The starting design is an antibody Fv, a heavy chain (HC) paired with a light chain (LC), and it has no reliably predicted way of sitting on its target, an RNA-binding protein or possibly one domain of it. Every structure and binding outcome here is a computational estimate, and none has been measured.

The target sequence is: MNQKLKTKATITCPKCNFKKEEKMPTDACQHFYKCTSCGEVLKPKDGECCVFCSYADSKCPPKQFESKETV

The starting design is: VH: QVQLVQSGAEVKKPGASVKVSCKASGYNITYSLIHWVRQAPGQGLEWMGEIYVAYGVTNYNEKFNTRVTMTRDTSTSTVYMELSSLRSEDTAVYYCVLLNYVGGTIILDYWGQGTTVTVSS VL: DIQLTQSPSFLSASVGDRVTITCSASTSVSDVEWYQQKPGKAPKLLIYTGSILHSGVPSRFSGSGSGTEFTLTISSLQPEDFATYYCHQDSDDPYTFGQGTKLEIK

Computed backbone of the complex, before any changes:
Amino acid sequence: MNQKLKTKATITCPKCNFKKEEKMPTDACQHFYKCTSCGEVLKPKDGECCVFCSYADSKCPPKQFESKETV
Amino acid sequence: QVQLVQSGAEVKKPGASVKVSCKASGYNITYSLIHWVRQAPGQGLEWMGEIYVAYGVTNYNEKFNTRVTMTRDTSTSTVYMELSSLRSEDTAVYYCVLLNYVGGTIILDYWGQGTTVTVSS
Amino acid sequence: DIQLTQSPSFLSASVGDRVTITCSASTSVSDVEWYQQKPGKAPKLLIYTGSILHSGVPSRFSGSGSGTEFTLTISSLQPEDFATYYCHQDSDDPYTFGQGTKLEIK
Repeated sequence: MNQKLKTKATITCPKCNFKKEEKMPTDACQHFYKCTSCGEVLKPKDGECCVFCSYADSKCPPKQFESKETV
Repeated sequence: QVQLVQSGAEVKKPGASVKVSCKASGYNITYSLIHWVRQAPGQGLEWMGEIYVAYGVTNYNEKFNTRVTMTRDTSTSTVYMELSSLRSEDTAVYYCVLLNYVGGTIILDYWGQGTTVTVSS
Repeated sequence: DIQLTQSPSFLSASVGDRVTITCSASTSVSDVEWYQQKPGKAPKLLIYTGSILHSGVPSRFSGSGSGTEFTLTISSLQPEDFATYYCHQDSDDPYTFGQGTKLEIK
């Protein structure tokens, strides 16, 4: 499987189920996301760093390779 | 305010290696994706690869995979691209590029000034 | 690799002309970026996400298209628009640029 950084993910709104591919910030754990379909403002689930970790098909960039940070 | 400053021009012989530096100021690049793009004289743009600075995770264009190495030094906000086994067709201007999306819709797209590498026998 | 083919490769036009450059992808892509490059300088981003003007880009530039066909339009050509224009995709590895369109002012 490719070990490259993923900068895009498909986010699914938990309220209206609208799916959208989004380019993720590489330098932040994005805390708020407004659904482009229904306007619902998402925030991370308890214990998760960002909306993408909670509602998308990929972790946000800061979280994808945490074990490699020291190498 | 964001600046990417690259090392100076290099003249190399075939078979040598070159290592180009790209130092960032005015922006914390720790969690940034830095790309390298080159342009041969009179030619178009060619993507060589990328490095995610915090983790040192790289993704190389397969064309260069055996000859290119990208590294970083987070303490000096500097990334490096090293190209080995140089040939005359590697003569080009090499750019580092800071690319990031902010707020999901805004792109940060900053280019270094370019580093000319000339490979001549 | 996704090949981006620009048309035309060369274009000569007069100040005030409307100019359209196309970018055709060999397979569907999410969107393209458009870059402007003047001789001796690094490329400058014009359009991202297919149609959004980058900060500081004049409104005479516009981008449109989807799937495999994208266009860059300059609605009224100015002398400073003499440059080479590139489309770019990052939907799939390796990231690729079109071969470029050199725009010459008559």

Numbering runs sequentially along each chain, and binder residues are marked HC or LC. Each step is compared with the incumbent, the best design so far.

What does HC Y55N do in CDR-H2? It ranks lower, so the start remains the incumbent. Asparagine keeps a polar tip but gives up the aromatic ring. Neither version has a dependable pose, so no particular contact can be blamed.

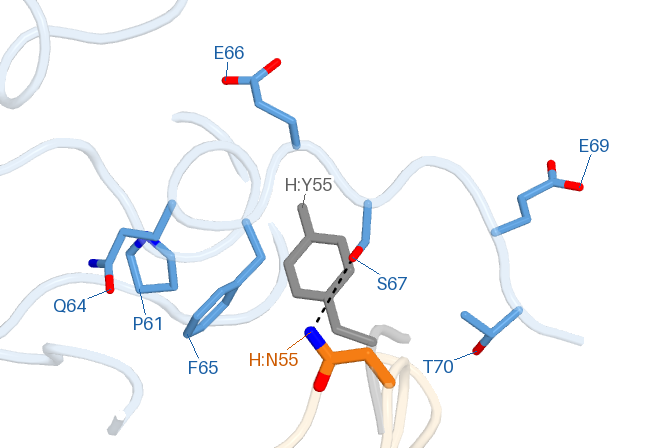
HC Y55N near target Pro61, Phe65 and Glu66, with the old side chain gray, the new one orange and target residues blue. The close-ups each come from a single predicted structure, whose polar contacts are dashed; some don't hold up in repeat predictions, and the text doesn't count them.

Would an acid suit CDR-H3, as in HC Y101E? The ranking is about the same, and the mutation is not kept. Glutamate could in principle pair with a lysine, but the binder's placement remains uncertain.

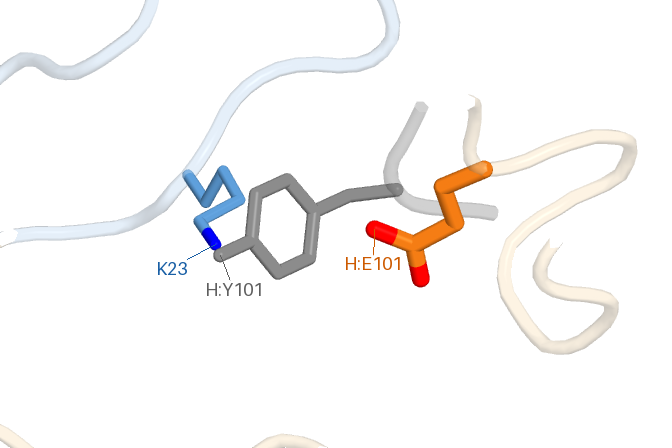
HC Y101E with target Lys23.

And a larger ring there, HC Y101W? The design ranks about level with the incumbent, which stays. The tryptophan lies against target Lys23, where the tyrosine had no reliable placement, but this contact brings no predicted gain.

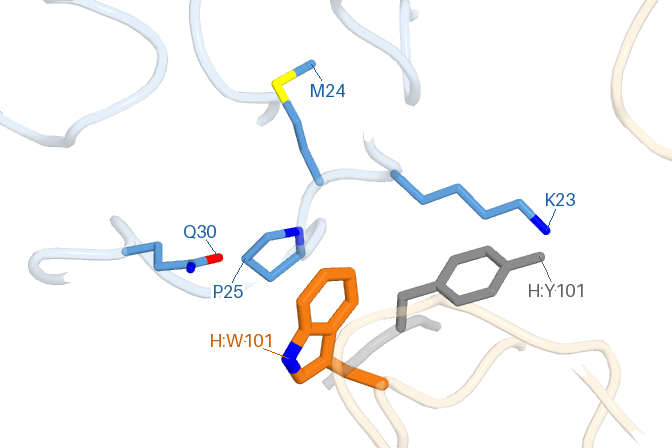
HC Y101W with target Lys23, Met24, Pro25 and Gln30.

What about LC D90L in CDR-L3? It is expected to hurt and is dropped. Leucine replaces a negative charge with a hydrocarbon of similar size. The charge may matter, although two unsettled poses cannot show how.

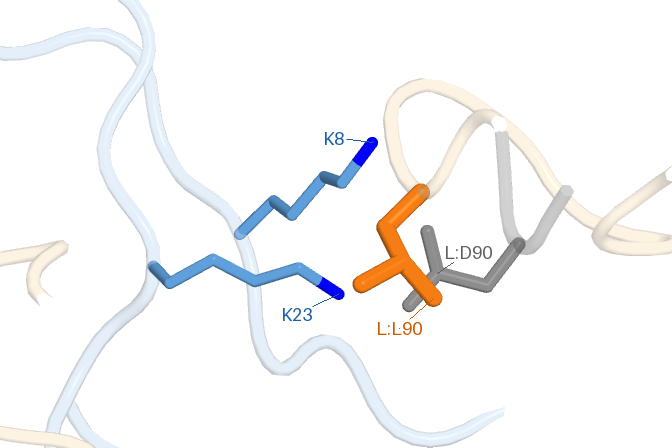
LC D90L with target Lys8 and Lys23.

Is there room in CDR-H2 for HC Y52W? The modelled interaction gets weaker, and the tyrosine stays. Tryptophan adds bulk and lacks the hydroxyl, but with no trustworthy pose before or after, the cause is open.

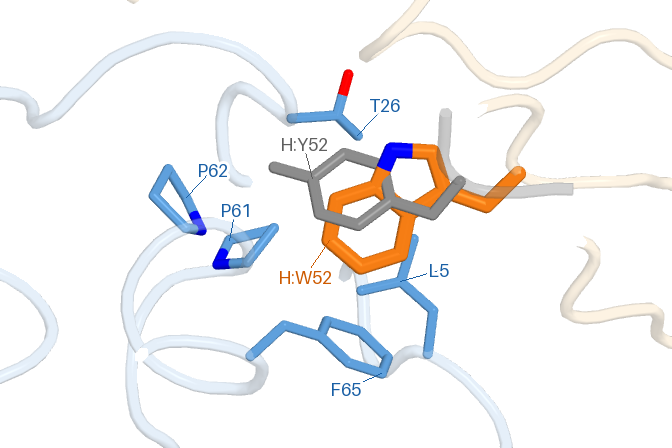
HC Y52W with target Leu5, Thr26, Pro61, Pro62 and Phe65.

How does the conservative pair HC Y31F/V57I fare? It ranks about the same and is not carried forward. Removing a hydroxyl in CDR-H1 and adding a carbon in CDR-H2 makes both loops slightly more hydrophobic, without settling the pose.

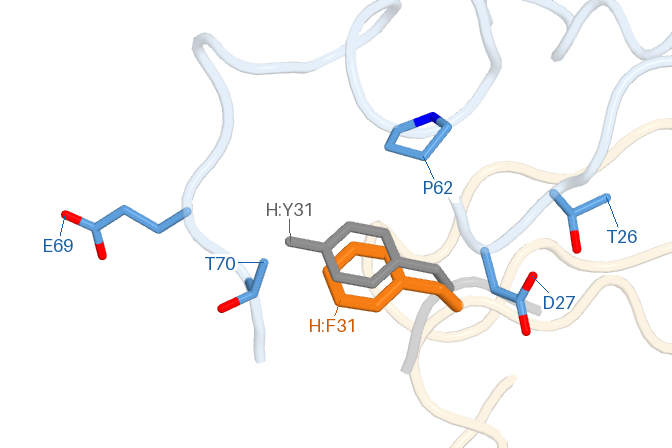
HC Y31F with target Thr26, Asp27, Pro62, Glu69 and Thr70.

What if a hydroxyl is kept without its ring, as in HC Y52S? This ranks lower and is discarded, with the pose still unresolved. Since both a larger and a smaller residue lose ground, tyrosine's particular shape and reach may be what suits this position.

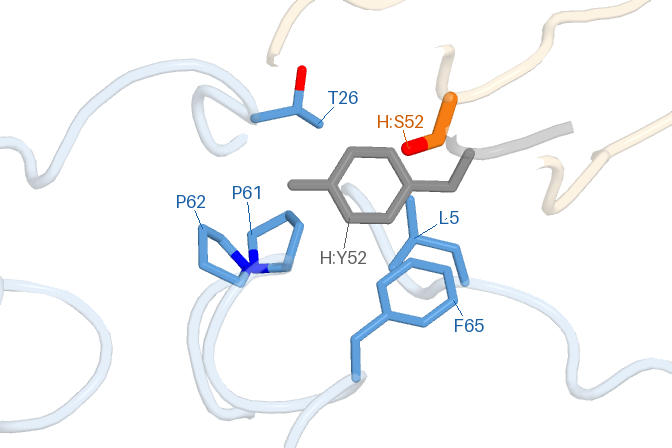
HC Y52S with target Leu5, Thr26, Pro61, Pro62 and Phe65.

What does LC S91W bring to CDR-L3? The modelled interaction gets stronger, and this design becomes the incumbent. The serine version had no settled pose, whereas the tryptophan rests against target Lys8, Glu21 and Lys23, all on strands. These residues have charged tips, but their stems are hydrocarbon. A broad ring can cover those stems, which plausibly gives the binder an anchor.

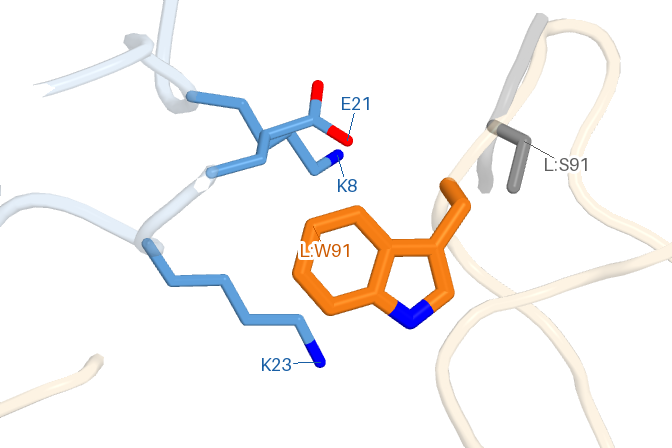
LC S91W with target Lys8, Glu21 and Lys23.

Can CDR-H2 take a proline through HC Y55P? The design ranks far lower and is set aside. In the incumbent, HC Tyr55 packs against target Phe65, and with proline the pose is no longer reliable. The aromatic partner is gone and the backbone is constrained. Asparagine also lost ground here, so the missing ring is a likely common cause.

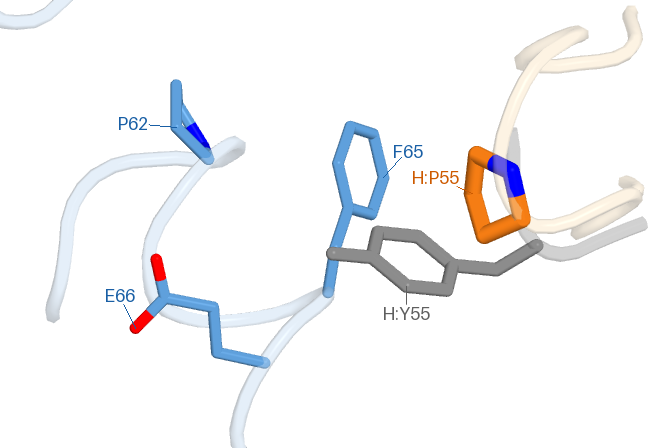
HC Y55P with target Pro62, Phe65 and Glu66.

What about proline one position earlier, HC A54P? It is expected to help and joins the incumbent. Neither alanine nor proline holds a steady contact with the target, and a hydrogen bond from the HC Tyr31 backbone to target Thr26 is lost. The contacts therefore do not explain the gain, though proline may stiffen the loop in a useful shape.

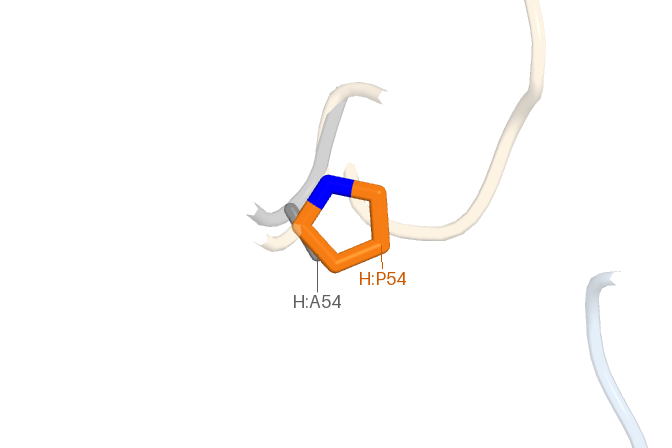
HC A54P, with no target residue close enough to be drawn.

How does LC W91D behave beside the target's lysines? The modelled interaction weakens, so the tryptophan stays. Aspartate forms a salt bridge with target Lys8, but it gives up the ring's packing and sits close to the like charge of target Glu21. LC Tyr95 also loses its hydrogen bond to target Lys8. One ion pair seems a poor exchange for covering this patch.

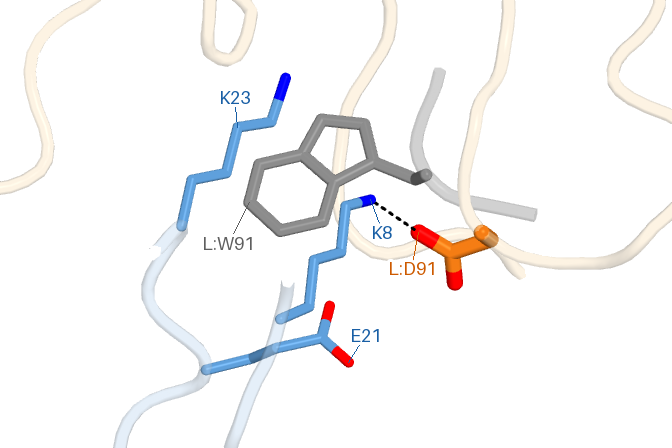
LC W91D with target Lys8, Glu21 and Lys23.

What happens when HC Y31G accompanies LC H54Q/W91D? The combination ranks lower and is not kept. HC Gly31 makes a backbone hydrogen bond to target Thr26, which the tyrosine only grazed, while LC position 54 has no steady contact either way. LC Asp91 and LC Asp90 both form salt bridges with target Lys8. However, the tryptophan's packing goes, as do the contacts of HC Val57 with target Lys4 and LC Tyr95 with target Lys8. The new polar contacts apparently cannot cover these losses.

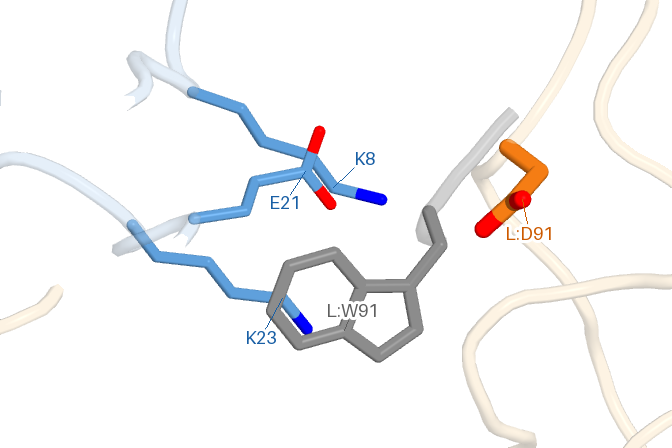
LC W91D with target Lys8, Glu21 and Lys23.

And HC Y52V together with LC D90Y/W91D? This is expected to hurt greatly, and the incumbent stands. HC Tyr52 had packed against target Leu5, Thr26 and Pro61 and hydrogen-bonded to the Thr26 backbone. LC Asp90 had a salt bridge to target Lys23 and a backbone hydrogen bond with target Lys8. With both replaced, along with LC Trp91, no dependable pose remains. The damage cannot be apportioned, but each position has also lost ground when mutated alone.

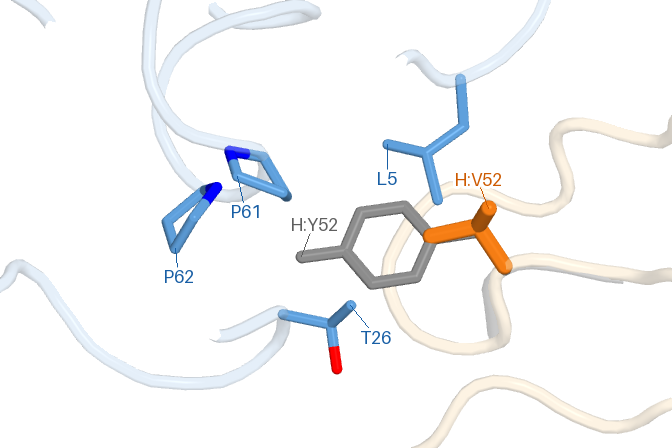
HC Y52V, laid onto the earlier design's pose, with target Leu5, Thr26, Pro61 and Pro62.

What comes of HC Y31W/I106N? The pair ranks higher, and both mutations are carried forward. In CDR-H1, tryptophan packs against target Asp27 and Pro62, where tyrosine only brushed target Thr26 and Asp27. In CDR-H3, asparagine trades isoleucine's packing on target Lys23 for a hydrogen bond to the backbone of target Met24. Rings stack well on proline, and amides pair well with exposed loop backbone, so either mutation could contribute.

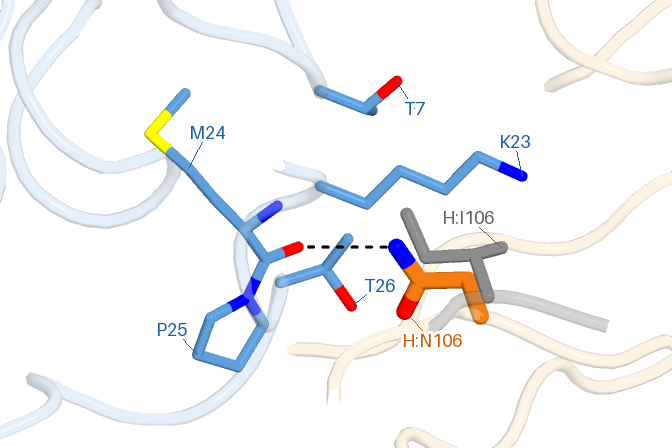
HC I106N with target Thr7, Lys23, Met24, Pro25 and Thr26.

Where does HC N106V with LC W91D lead? The modelled interaction gets weaker, and neither mutation is kept. Valine cannot make the side-chain hydrogen bond to target Met24 and finds no steady contact. Aspartate again swaps packing for a salt bridge to target Lys8, close to target Glu21. HC Trp31 and HC Asn100 gain hydrogen bonds to target Thr26, but HC Leu33, Val57 and Tyr101 lose contacts. Because LC W91D was unfavorable alone, the valine's share is unclear.

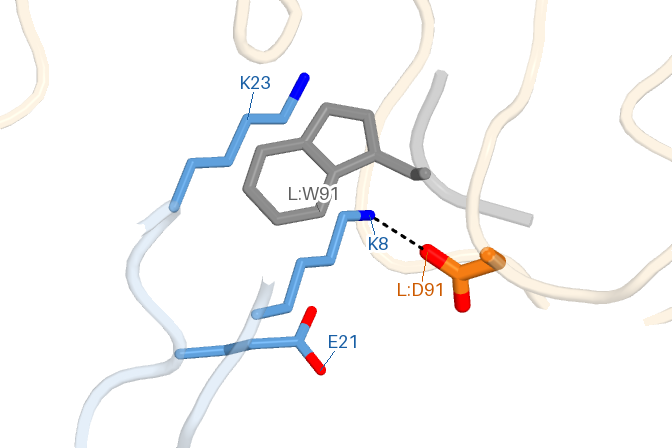
LC W91D with target Lys8, Glu21 and Lys23.

How do the CDR1 loops respond to HC L33F with LC D31G? The design ranks far lower and is dropped. HC Leu33 had nestled against target Leu5 and Thr26, while LC Asp31 only skimmed target Lys23. Afterwards the pose is uncertain. Phenylalanine may crowd a snug site, or glycine may loosen its loop and remove a useful charge, and this step cannot separate the two.

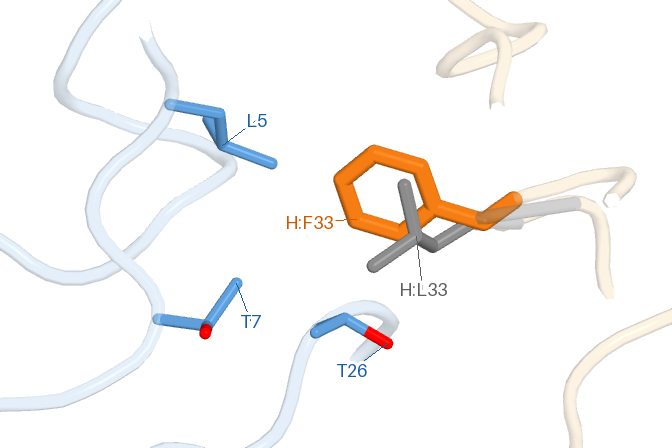
HC L33F with target Leu5, Thr7 and Thr26.

What is the effect of HC Y27W/Y101H/I107V? The set is expected to help and becomes the incumbent. HC Trp27 only brushes target Asp27, to which the tyrosine had hydrogen-bonded. HC His101 keeps the packing on target Met24 and Pro25 but gives up the contacts with target Lys23 and Gln30. HC position 107 has no steady contact before or after. Elsewhere, HC Tyr55 gains packing on target Lys68 and Thr70, and HC Asn106 on target Lys23, while HC Thr105 loses its hydrogen bond to that lysine. The gain may come from these neighbors settling in, and no single mutation can be credited.

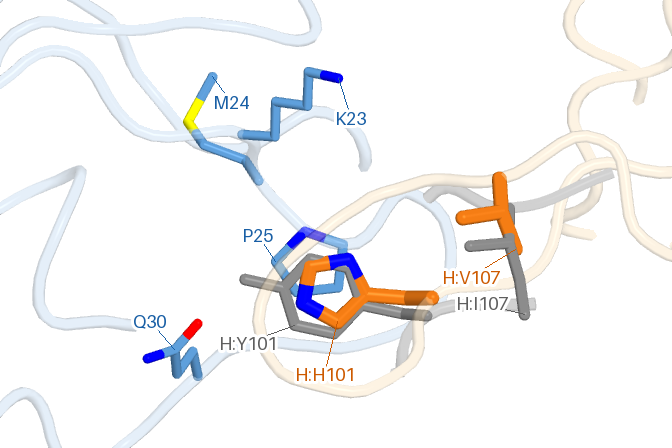
HC Y101H/I107V with target Lys23, Met24, Pro25 and Gln30.

What do the new charges of HC Y55D/G104T/T105R do? The modelled interaction gets much weaker, so the incumbent is unchanged. HC Asp55 still touches target Phe65 and forms a salt bridge with target Lys68, but loses the tyrosine's hydrogen bond to the target Pro62 backbone and its packing on target Thr70. HC Thr104 lacks the glycine's faint contacts with target Glu22 and Lys23, and HC Arg105 grazes target Gln30 instead of Lys23. The pose shifts, bringing HC Trp31 and Pro54 onto target Phe65 while HC Tyr52 leaves target Thr26 and Pro61. The result fits the earlier losses at HC position 55, though the CDR-H3 mutations may share the blame.

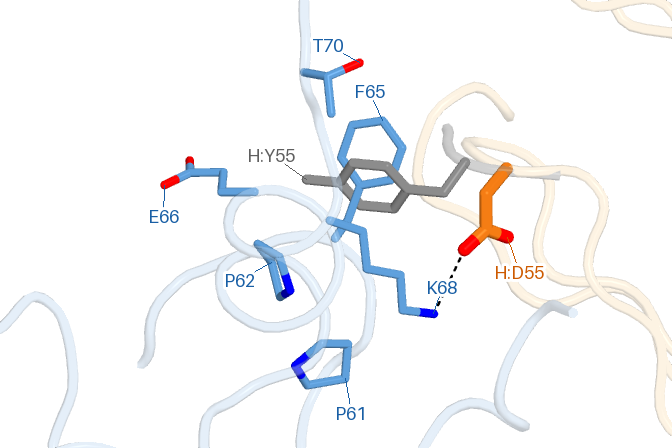
HC Y55D with target Pro61, Pro62, Phe65, Glu66, Lys68 and Thr70.

The best design overall carries HC Y27W/Y31W/A54P/Y101H/I106N/I107V and LC S91W. It ranks far higher than the start, and its interface is confidently predicted.

Its sequence is: VH: QVQLVQSGAEVKKPGASVKVSCKASGWNITWSLIHWVRQAPGQGLEWMGEIYVPYGVTNYNEKFNTRVTMTRDTSTSTVYMELSSLRSEDTAVYYCVLLNHVGGTNVLDYWGQGTTVTVSS VL: DIQLTQSPSFLSASVGDRVTITCSASTSVSDVEWYQQKPGKAPKLLIYTGSILHSGVPSRFSGSGSGTEFTLTISSLQPEDFATYYCHQDWDDPYTFGQGTKLEIK

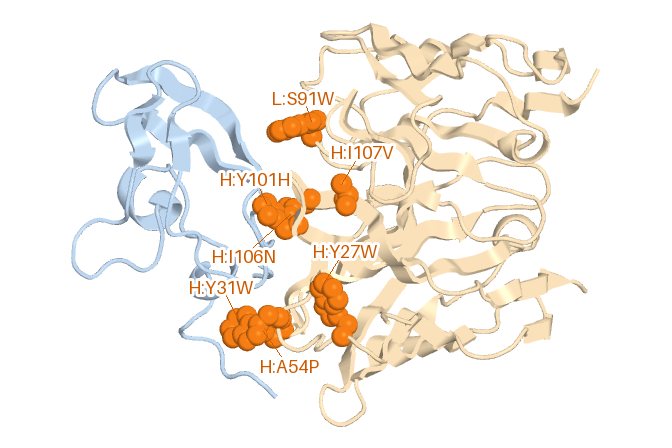
The final complex, with the target pale blue, the binder pale orange and the side chains that differ from the start as orange spheres.

So what does this target want from a binder? On its strands, the predictions favor a broad ring, LC Trp91, across target Lys8, Glu21 and Lys23, with polar partners around it. LC Glu33 and Asp90 pair with target Lys23, LC Asp93 with target Lys4, and LC Tyr95 hydrogen-bonds to target Lys8.

On the target's loops and short helix, they favor tyrosines that both pack and hydrogen-bond to backbone: HC Tyr52 at target Leu5, Thr26 and Pro61, and HC Tyr55 from target Pro62 to Thr70. Aliphatic HC Leu33 and Val57 fill in beside them, and framework HC Arg72 and Thr74 reach target Val71. Proline is favored at HC position 54, apparently for an indirect reason. Less certainly, because they arrived in combinations, the predictions support HC Trp31 against target Pro62, HC His101 against target Met24 and Pro25, and the HC Asn106 amide at the target Met24 backbone.

They argue against replacing HC Tyr52, HC Tyr55 or LC Asp90, and suggest caution over extra bulk at HC position 33. Above all, although this surface is rich in lysine, they disfavor trading a well-packed aromatic ring for a salt bridge.